Designing a minibinder against a GFA family protein

A tryptophan offers its broad ring from one strand of our target, a GFA family protein from Myxococcia. Facing it is a helical minibinder of 69 residues. Every structure and outcome here is a computer prediction, with nothing measured in the laboratory.

Target: MHKGSCLCGAVTFETKQDPEYISNCHCNMCQKHHGAAYASHAVLRSEDFSYTSGAEEVSSYNSSGTVIRTFCRHCGSSIEWKDPQNHPQWLSIAVALFDTTFKAEIPKEFHTEHKAWWMQNH

Starting binder: NLLNALLRALPMSGQSIMRMYVIYERAGNDPDAAERALRREGFSEDDIRAFIDILRRILNGEKPEYRPQ

This is the structural model for those sequences.
């Protein structure tokens, strides 16, 4: 059992299991949505995730095709990445929102050719 | 590497490709087992076909790239 929350605390959630893995996406869309050098997502099964409060404060953005990105409408915290039409059983949650720690393997890196220019040589 | 080749060759989001690639690895790096596993995991038939077809081509030595029109 793990718990998380957005920056302002209006949105809270829990997960029944440890995430399957962590992924670090360096693509430009992830940089923009998270305001960061890359997005770190906990990848988990949708059935294991539940909002515990403030689900009505979650806004959605269709960023490309069938991809949905969610965030807290009050504080802007990025929450979910999902593609419910094509893989409804899977959900990605911003790792930084977790308030509990979980055992994680080395994150899976991808789109590193788009690595943020200020992160070069690291 | 194989993941980067898939990312260059497929028109879907990188996060979708990564999810399917992890399932391929868990299936023992076997495209036939991966196809069955992806179906069990509820991926759409269109995504499965695209991923597995490109994966087999890369494993056969091709270097496909996705070039939108």
């Amino acid at each position: 059992m793990h718990k998380g929350s957005c920056l302002c605390g209006a949105v809270t959630f829990e997960t029944k299991q440890d995430p399957e893995y962590i992924s670090n996406c360096h693509c430009n869309m992830c940089q923009k949505h998270h305001g960061a050098a890359y997005a770190s997502h906990a990848v988990l099964r949708s059935e294991d995730f539940s909002y515990t409060s403030g689900a009505e404060e979650v806004s959605s953005y269709n960023s490309s095709g069938t991809v949905i990105r969610t965030f807290c409408r009050h504080c802007g915290s990025s929450i979910e990445w999902k593609d419910p039409q094509n893989h409804p059983q899977w959900l990605s949650i911003a790792v930084a929102l977790f308030d509990t720690t979980f055992k994680a393997e080395i994150p899976k890196e991808f789109h590193t050719e788009h690595k943020a220019w200020w992160m070069q040589n690291h | 590497n194989l993941l980067n080749a898939l990312l260059r060759a497929l028109p879907m989001s990188g996060q979708s490709i990564m999810r399917m690639y992890v399932i391929y690895e868990r299936a023992g790096n076997d495209p036939d087992a991966a196809e069955r596993a992806l179906r069990r995991e509820g991926f759409s038939e269109d995504d499965i076909r695209a991923f597995i077809d490109i994966l087999r081509r890369i494993l056969n030595g091709e270097k496909p790239e996705y070039r939108p029109q």

That tryptophan is W81. The binder's second helix lies across it and reaches the target's Y21, W90 and F110, while residues from the third helix to the fourth meet the target's R45 and its loop from D83 to Q89. Each design makes one substitution in the incumbent, the best binder so far, and is compared with it.

1. What does G42L do in the loop after the binder's third helix? Prediction: affinity is essentially unchanged. Glycine only grazes target residues N86 to Q89, whereas leucine rests against Q89. That added contact apparently counts for little, and glycine stays.

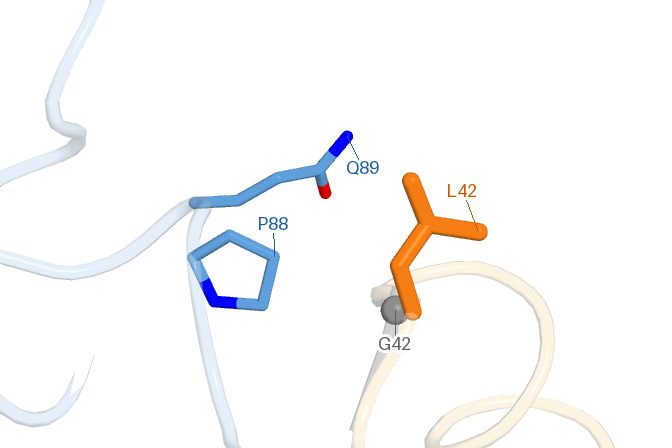
G42L near the target's P88 and Q89, with the old side chain gray, the new one orange and target residues blue, as in all the close-ups. These views use one predicted model apiece and draw its polar contacts as dashes; the text follows the consensus of the predictions, so the two can differ.

2. Next door, what follows from adding a hydroxyl with F43Y? Prediction: binding is greatly diminished. Phenylalanine lies against the target's H87 and W90, but the tyrosine design finds no reliable placement. The hydroxyl may lack room or a hydrogen-bond partner there.

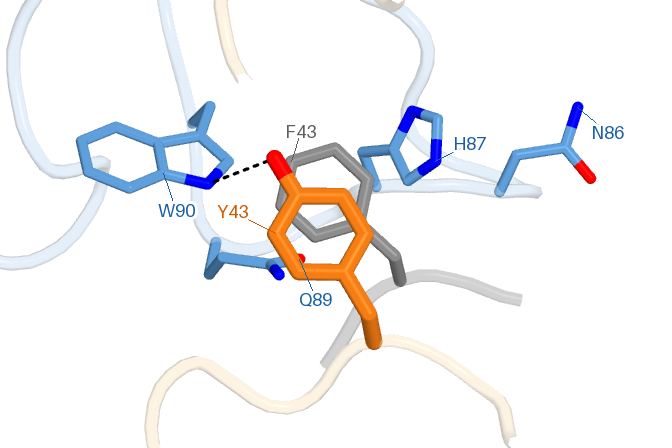
F43Y with the target's N86, H87, Q89 and W90.

3. How does D47S, in the fourth helix, fare? Prediction: binding holds about level. Aspartate touches the target's N86 and sits near the like charge of its D83. Serine removes that repulsion but hardly reaches N86, so the effects may cancel.

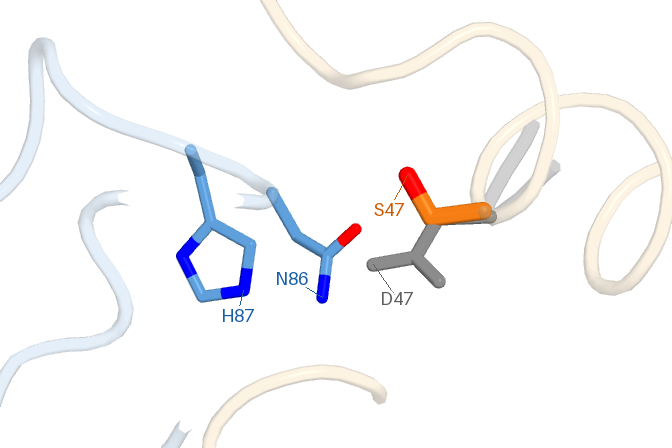
D47S beside the target's N86 and H87.

4. What about S13P, in the loop before the second helix? Prediction: no appreciable shift in affinity. Serine leans on the target's W81, and proline keeps that contact while adding the target's V67. The rigid ring seems to fit without offering an advantage.

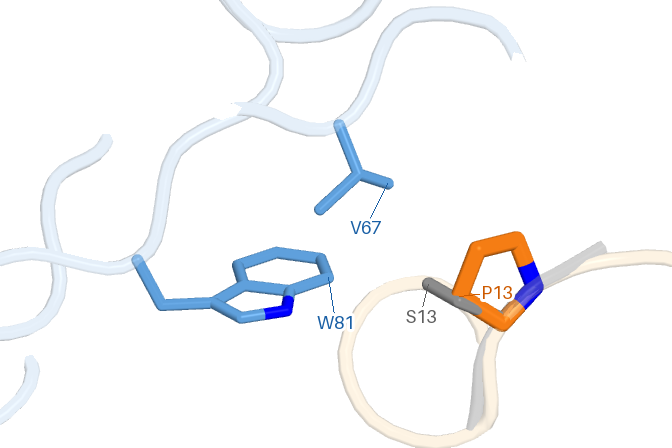
S13P with the target's V67 and W81.

5. Where does Q15R, in the second helix, take us? Prediction: affinity is far lower. Glutamine nestles against the target's W81 and F110, while the arginine design cannot be docked with confidence. A longer, charged side chain is probably hard to bury among those rings.

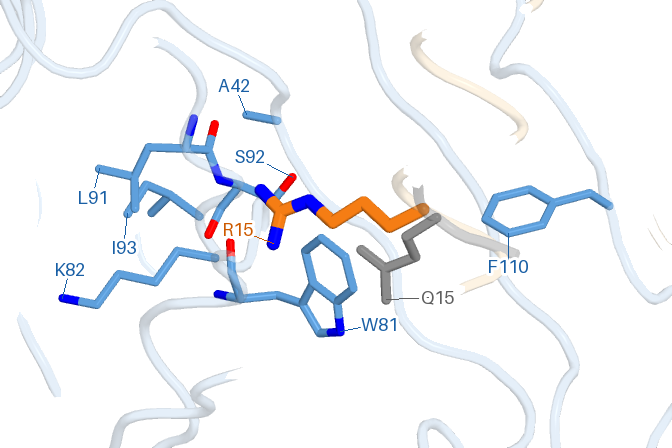
Q15R laid onto the earlier design's pose, among target residues including W81, S92 and F110.

6. What happens with a ring at position 47, in D47F? Prediction: the substitution boosts binding. The negative charge beside the target's D83 disappears, and phenylalanine covers the target's H87 as well as N86. Since serine also removes the charge without benefit, the ring's packing is the likelier cause. Meanwhile binder R19 trades the target's W81, H87 and S92 for Y21, which binder M18 now touches too. This design becomes the incumbent.

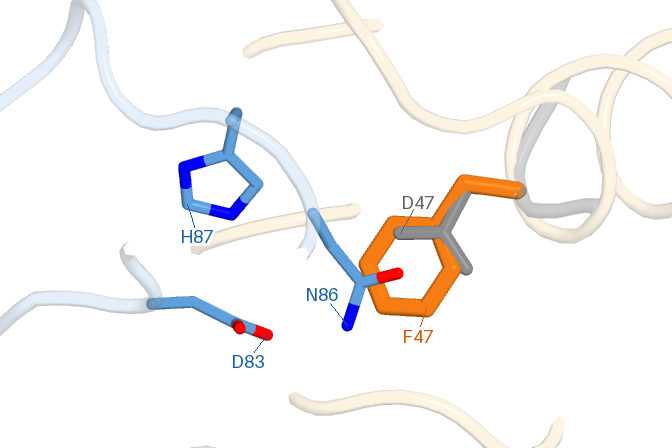
D47F with the target's D83, N86 and H87.

7. In the third helix, what is the effect of E41H? Prediction: affinity is lower. Glutamate forms a salt bridge with the target's R45 and a backbone hydrogen bond to its Q89. Histidine hydrogen-bonds to R45 and touches the target's W90, which apparently cannot make up for losing those two links.

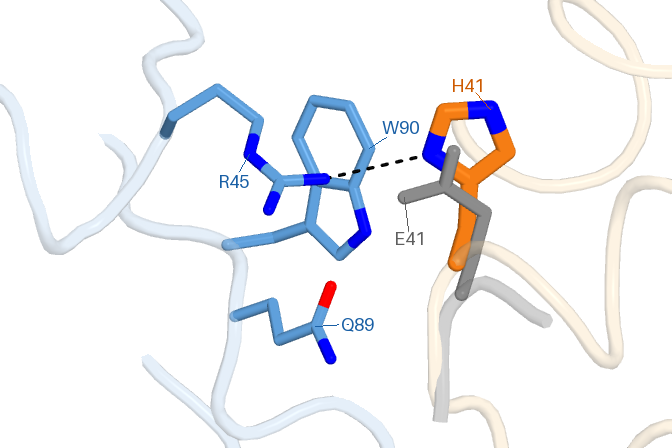
E41H with the target's R45, Q89 and W90.

8. How does the second helix respond to V22Q? Prediction: binding is sharply diminished. Valine sits against the target's Y21 and K108, and with glutamine no dependable complex emerges. A compact, nonpolar group plausibly suits this spot better than a longer amide that needs polar partners.

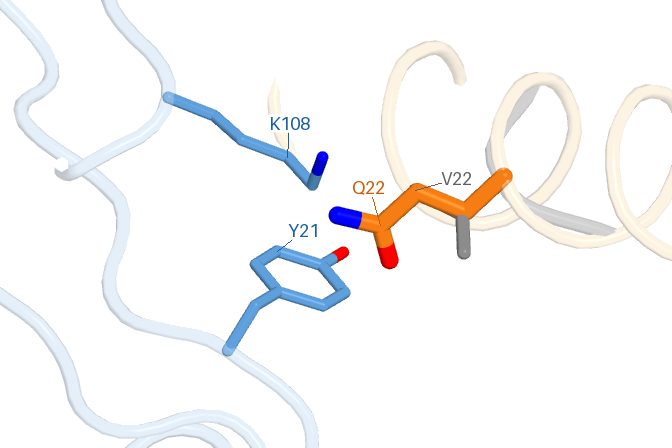
V22Q laid onto the earlier design's pose, beside the target's Y21 and K108.

9. What does a hydroxyl do at position 47, in F47Y? Prediction: affinity stays about the same. Tyrosine preserves phenylalanine's packing on the target's N86 and H87 and adds hydrogen bonds to D83 and N86. These may merely repay the cost of shedding water, and phenylalanine is retained.

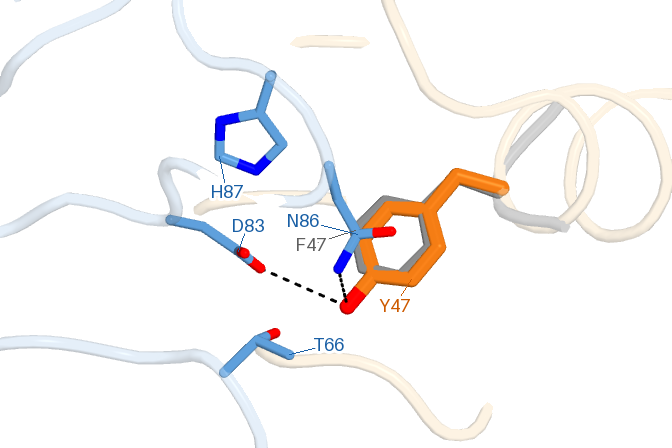
F47Y with the target's T66, D83, N86 and H87.

10. And if a hydroxyl is removed, with S16A? Prediction: binding is much as before. Serine hydrogen-bonds to the target's H87 and presses against it, whereas alanine keeps only the packing. Binder R19 regains its own hydrogen bond to H87, which could mask the loss.

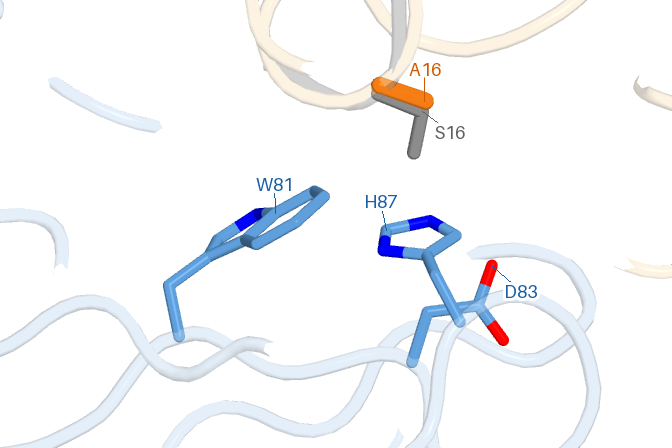
S16A with the target's W81, D83 and H87.

11. What comes of G14F, early in the second helix? Prediction: little difference in affinity. Glycine skims the target's F110 and H111, while phenylalanine reaches its C27, F110 and H114. However, binder Q15 leaves F110, and binder M18 leaves the target's Y21 and K108, so gains and losses may balance.

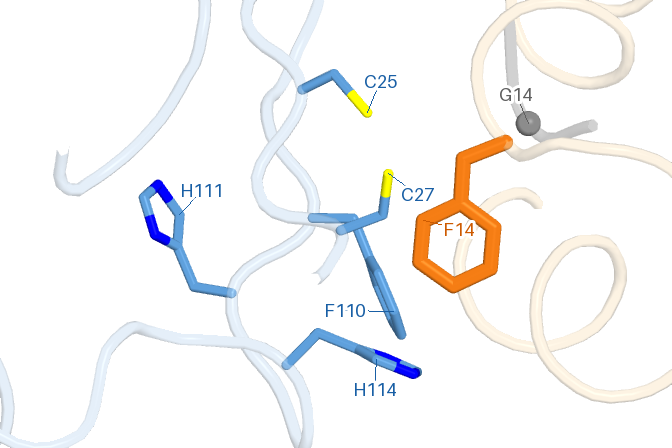
G14F with the target's C25, C27, F110, H111 and H114.

12. Farther along that helix, how does R26Y do? Prediction: binding is practically unaltered. Arginine makes a salt bridge with the target's E20, and tyrosine finds no lasting partner. Binder R19 takes over the bridge, perhaps compensating.

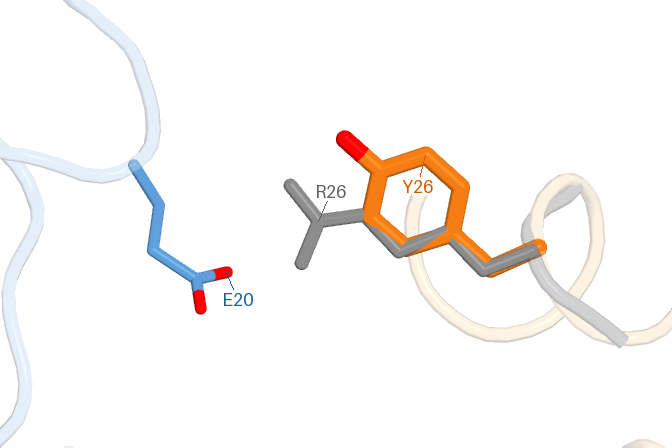
R26Y near the target's E20.

13. What does an amide do at position 41, in E41N? Prediction: it diminishes binding. Asparagine hydrogen-bonds to the target's R45, but glutamate's salt bridge and its backbone bond to the target's Q89 are gone. As with histidine, a neutral partner for R45 seems a poorer match.

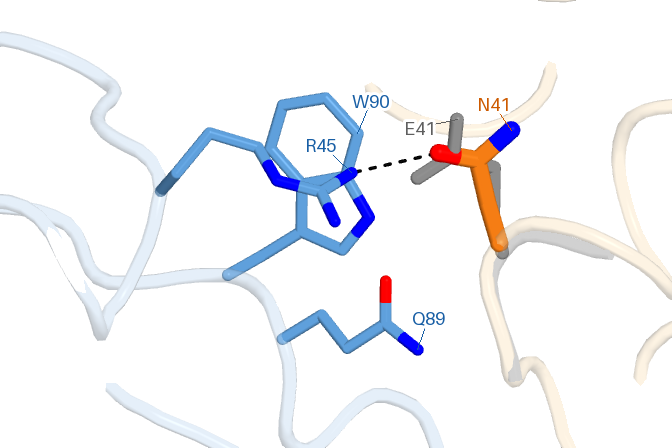
E41N with the target's R45, Q89 and W90.

14. One residue earlier, what follows from reversing a charge with R40E? Prediction: affinity barely moves. Arginine and glutamate alike only brush the target's Q89, so this side chain probably lies outside the working interface.

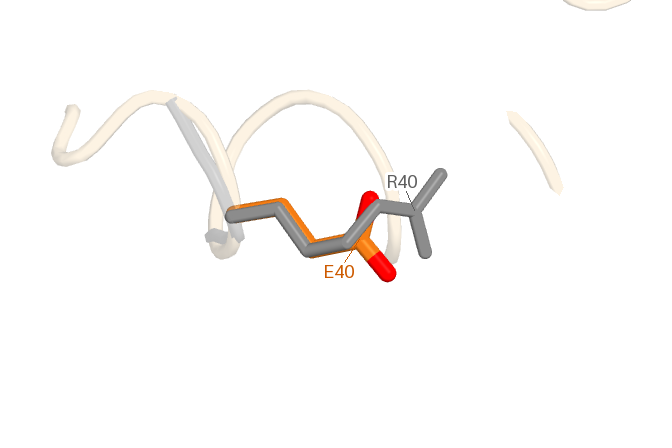
R40E, with no target residue near enough to be drawn.

15. In the middle of the second helix, what does R19W bring? Prediction: comparable affinity. In the incumbent, arginine rests on the target's Y21 and W90. Tryptophan keeps both, adds the target's E20 and V43, and makes a backbone hydrogen bond with Y21. The contacts do not explain why this earns nothing, and arginine stays.

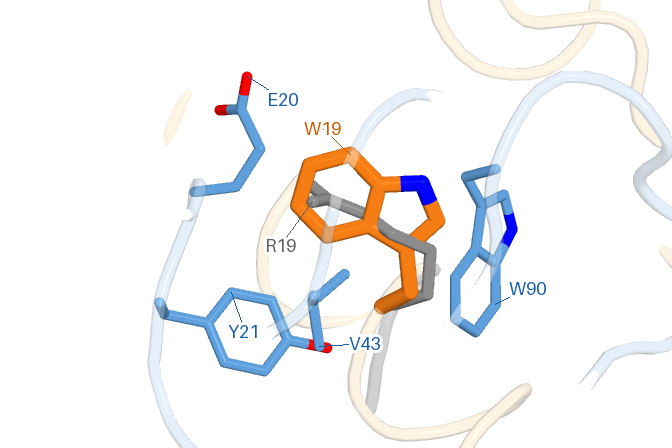
R19W with the target's E20, Y21, V43 and W90.

16. What about R19M at the same position? Prediction: affinity is higher. Methionine gives up arginine's contact with the target's Y21 and settles among its V43, W81, H87 and W90. A flexible, uncharged chain may fill this hollow better than either arginine or a rigid tryptophan. Hydrogen bonds also appear from binder Q15 to target H41, binder R26 to the backbone of target E20, and binder E41 to target W90. This is the new incumbent.

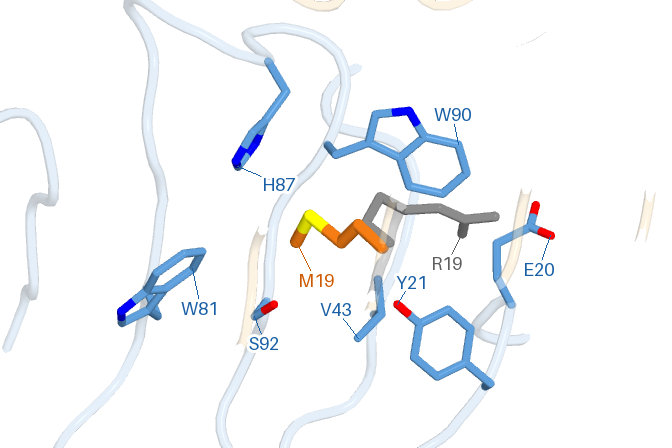
R19M among target residues including V43, W81, H87 and W90.

17. How does E41P fare in this setting? Prediction: binding is diminished by a wide margin. Glutamate engages the target's R45, Q89 and W90, while proline scarcely meets Q89. Binder Q15 also loses its bond to target H41, and binder M19 slips off target V43. Besides removing the charge, proline may distort the third helix.

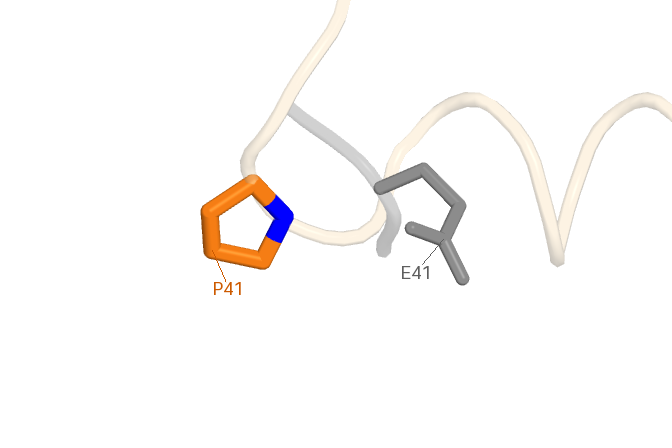
E41P with the old binder laid onto the new pose and no target residue near enough to be drawn.

18. What is the result of F47T? Prediction: lower affinity. Threonine hydrogen-bonds to the target's N86 but lacks phenylalanine's packing on N86 and H87. Binder I23 now touches target W90, yet the ring's coverage appears to matter more, and phenylalanine stays.

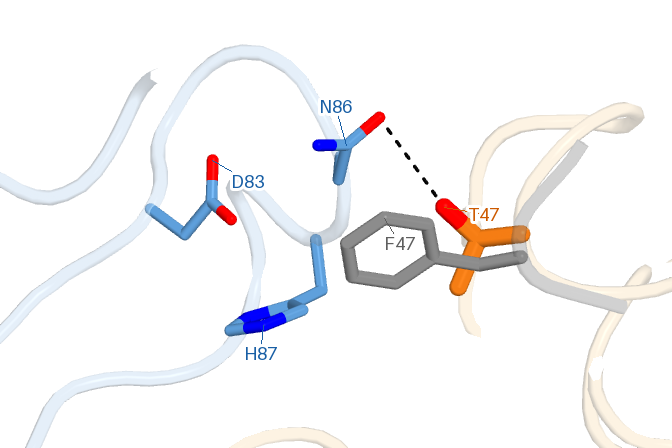
F47T with the target's D83, N86 and H87.

The best design overall is design 16, which carries D47F and R19M and is predicted to bind far better than the starting binder, with a confidently modelled interface.

Final binder: NLLNALLRALPMSGQSIMMMYVIYERAGNDPDAAERALRREGFSEDFIRAFIDILRRILNGEKPEYRPQ

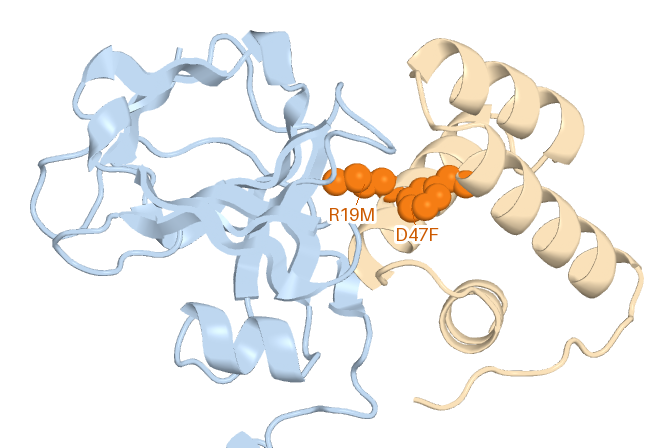
The final complex, with the target pale blue, the binder pale orange and side chains that differ from the start as orange spheres.

So what does this target want? The predictions favor nonpolar packing around its W81, H87 and W90, supplied by a flexible methionine at binder position 19 and phenylalanine at 43. They favor an aromatic ring at 47, phenylalanine or tyrosine, over the target's N86 and H87. Glutamine at 15 suits the space by the target's W81 and F110, compact valine at 22 suits its Y21 and K108, and glutamate at 41 answers its R45. Binder L7, M18 and S44 also make contact in the model but remain untested.

The predictions argue against arginine at 15, glutamine at 22, tyrosine at 43, a small polar residue at 47, and histidine, asparagine or especially proline at 41. Binder positions 13, 14, 16, 26, 40 and 42 tolerate the substitutions tried, with no predicted gain even where contacts are added.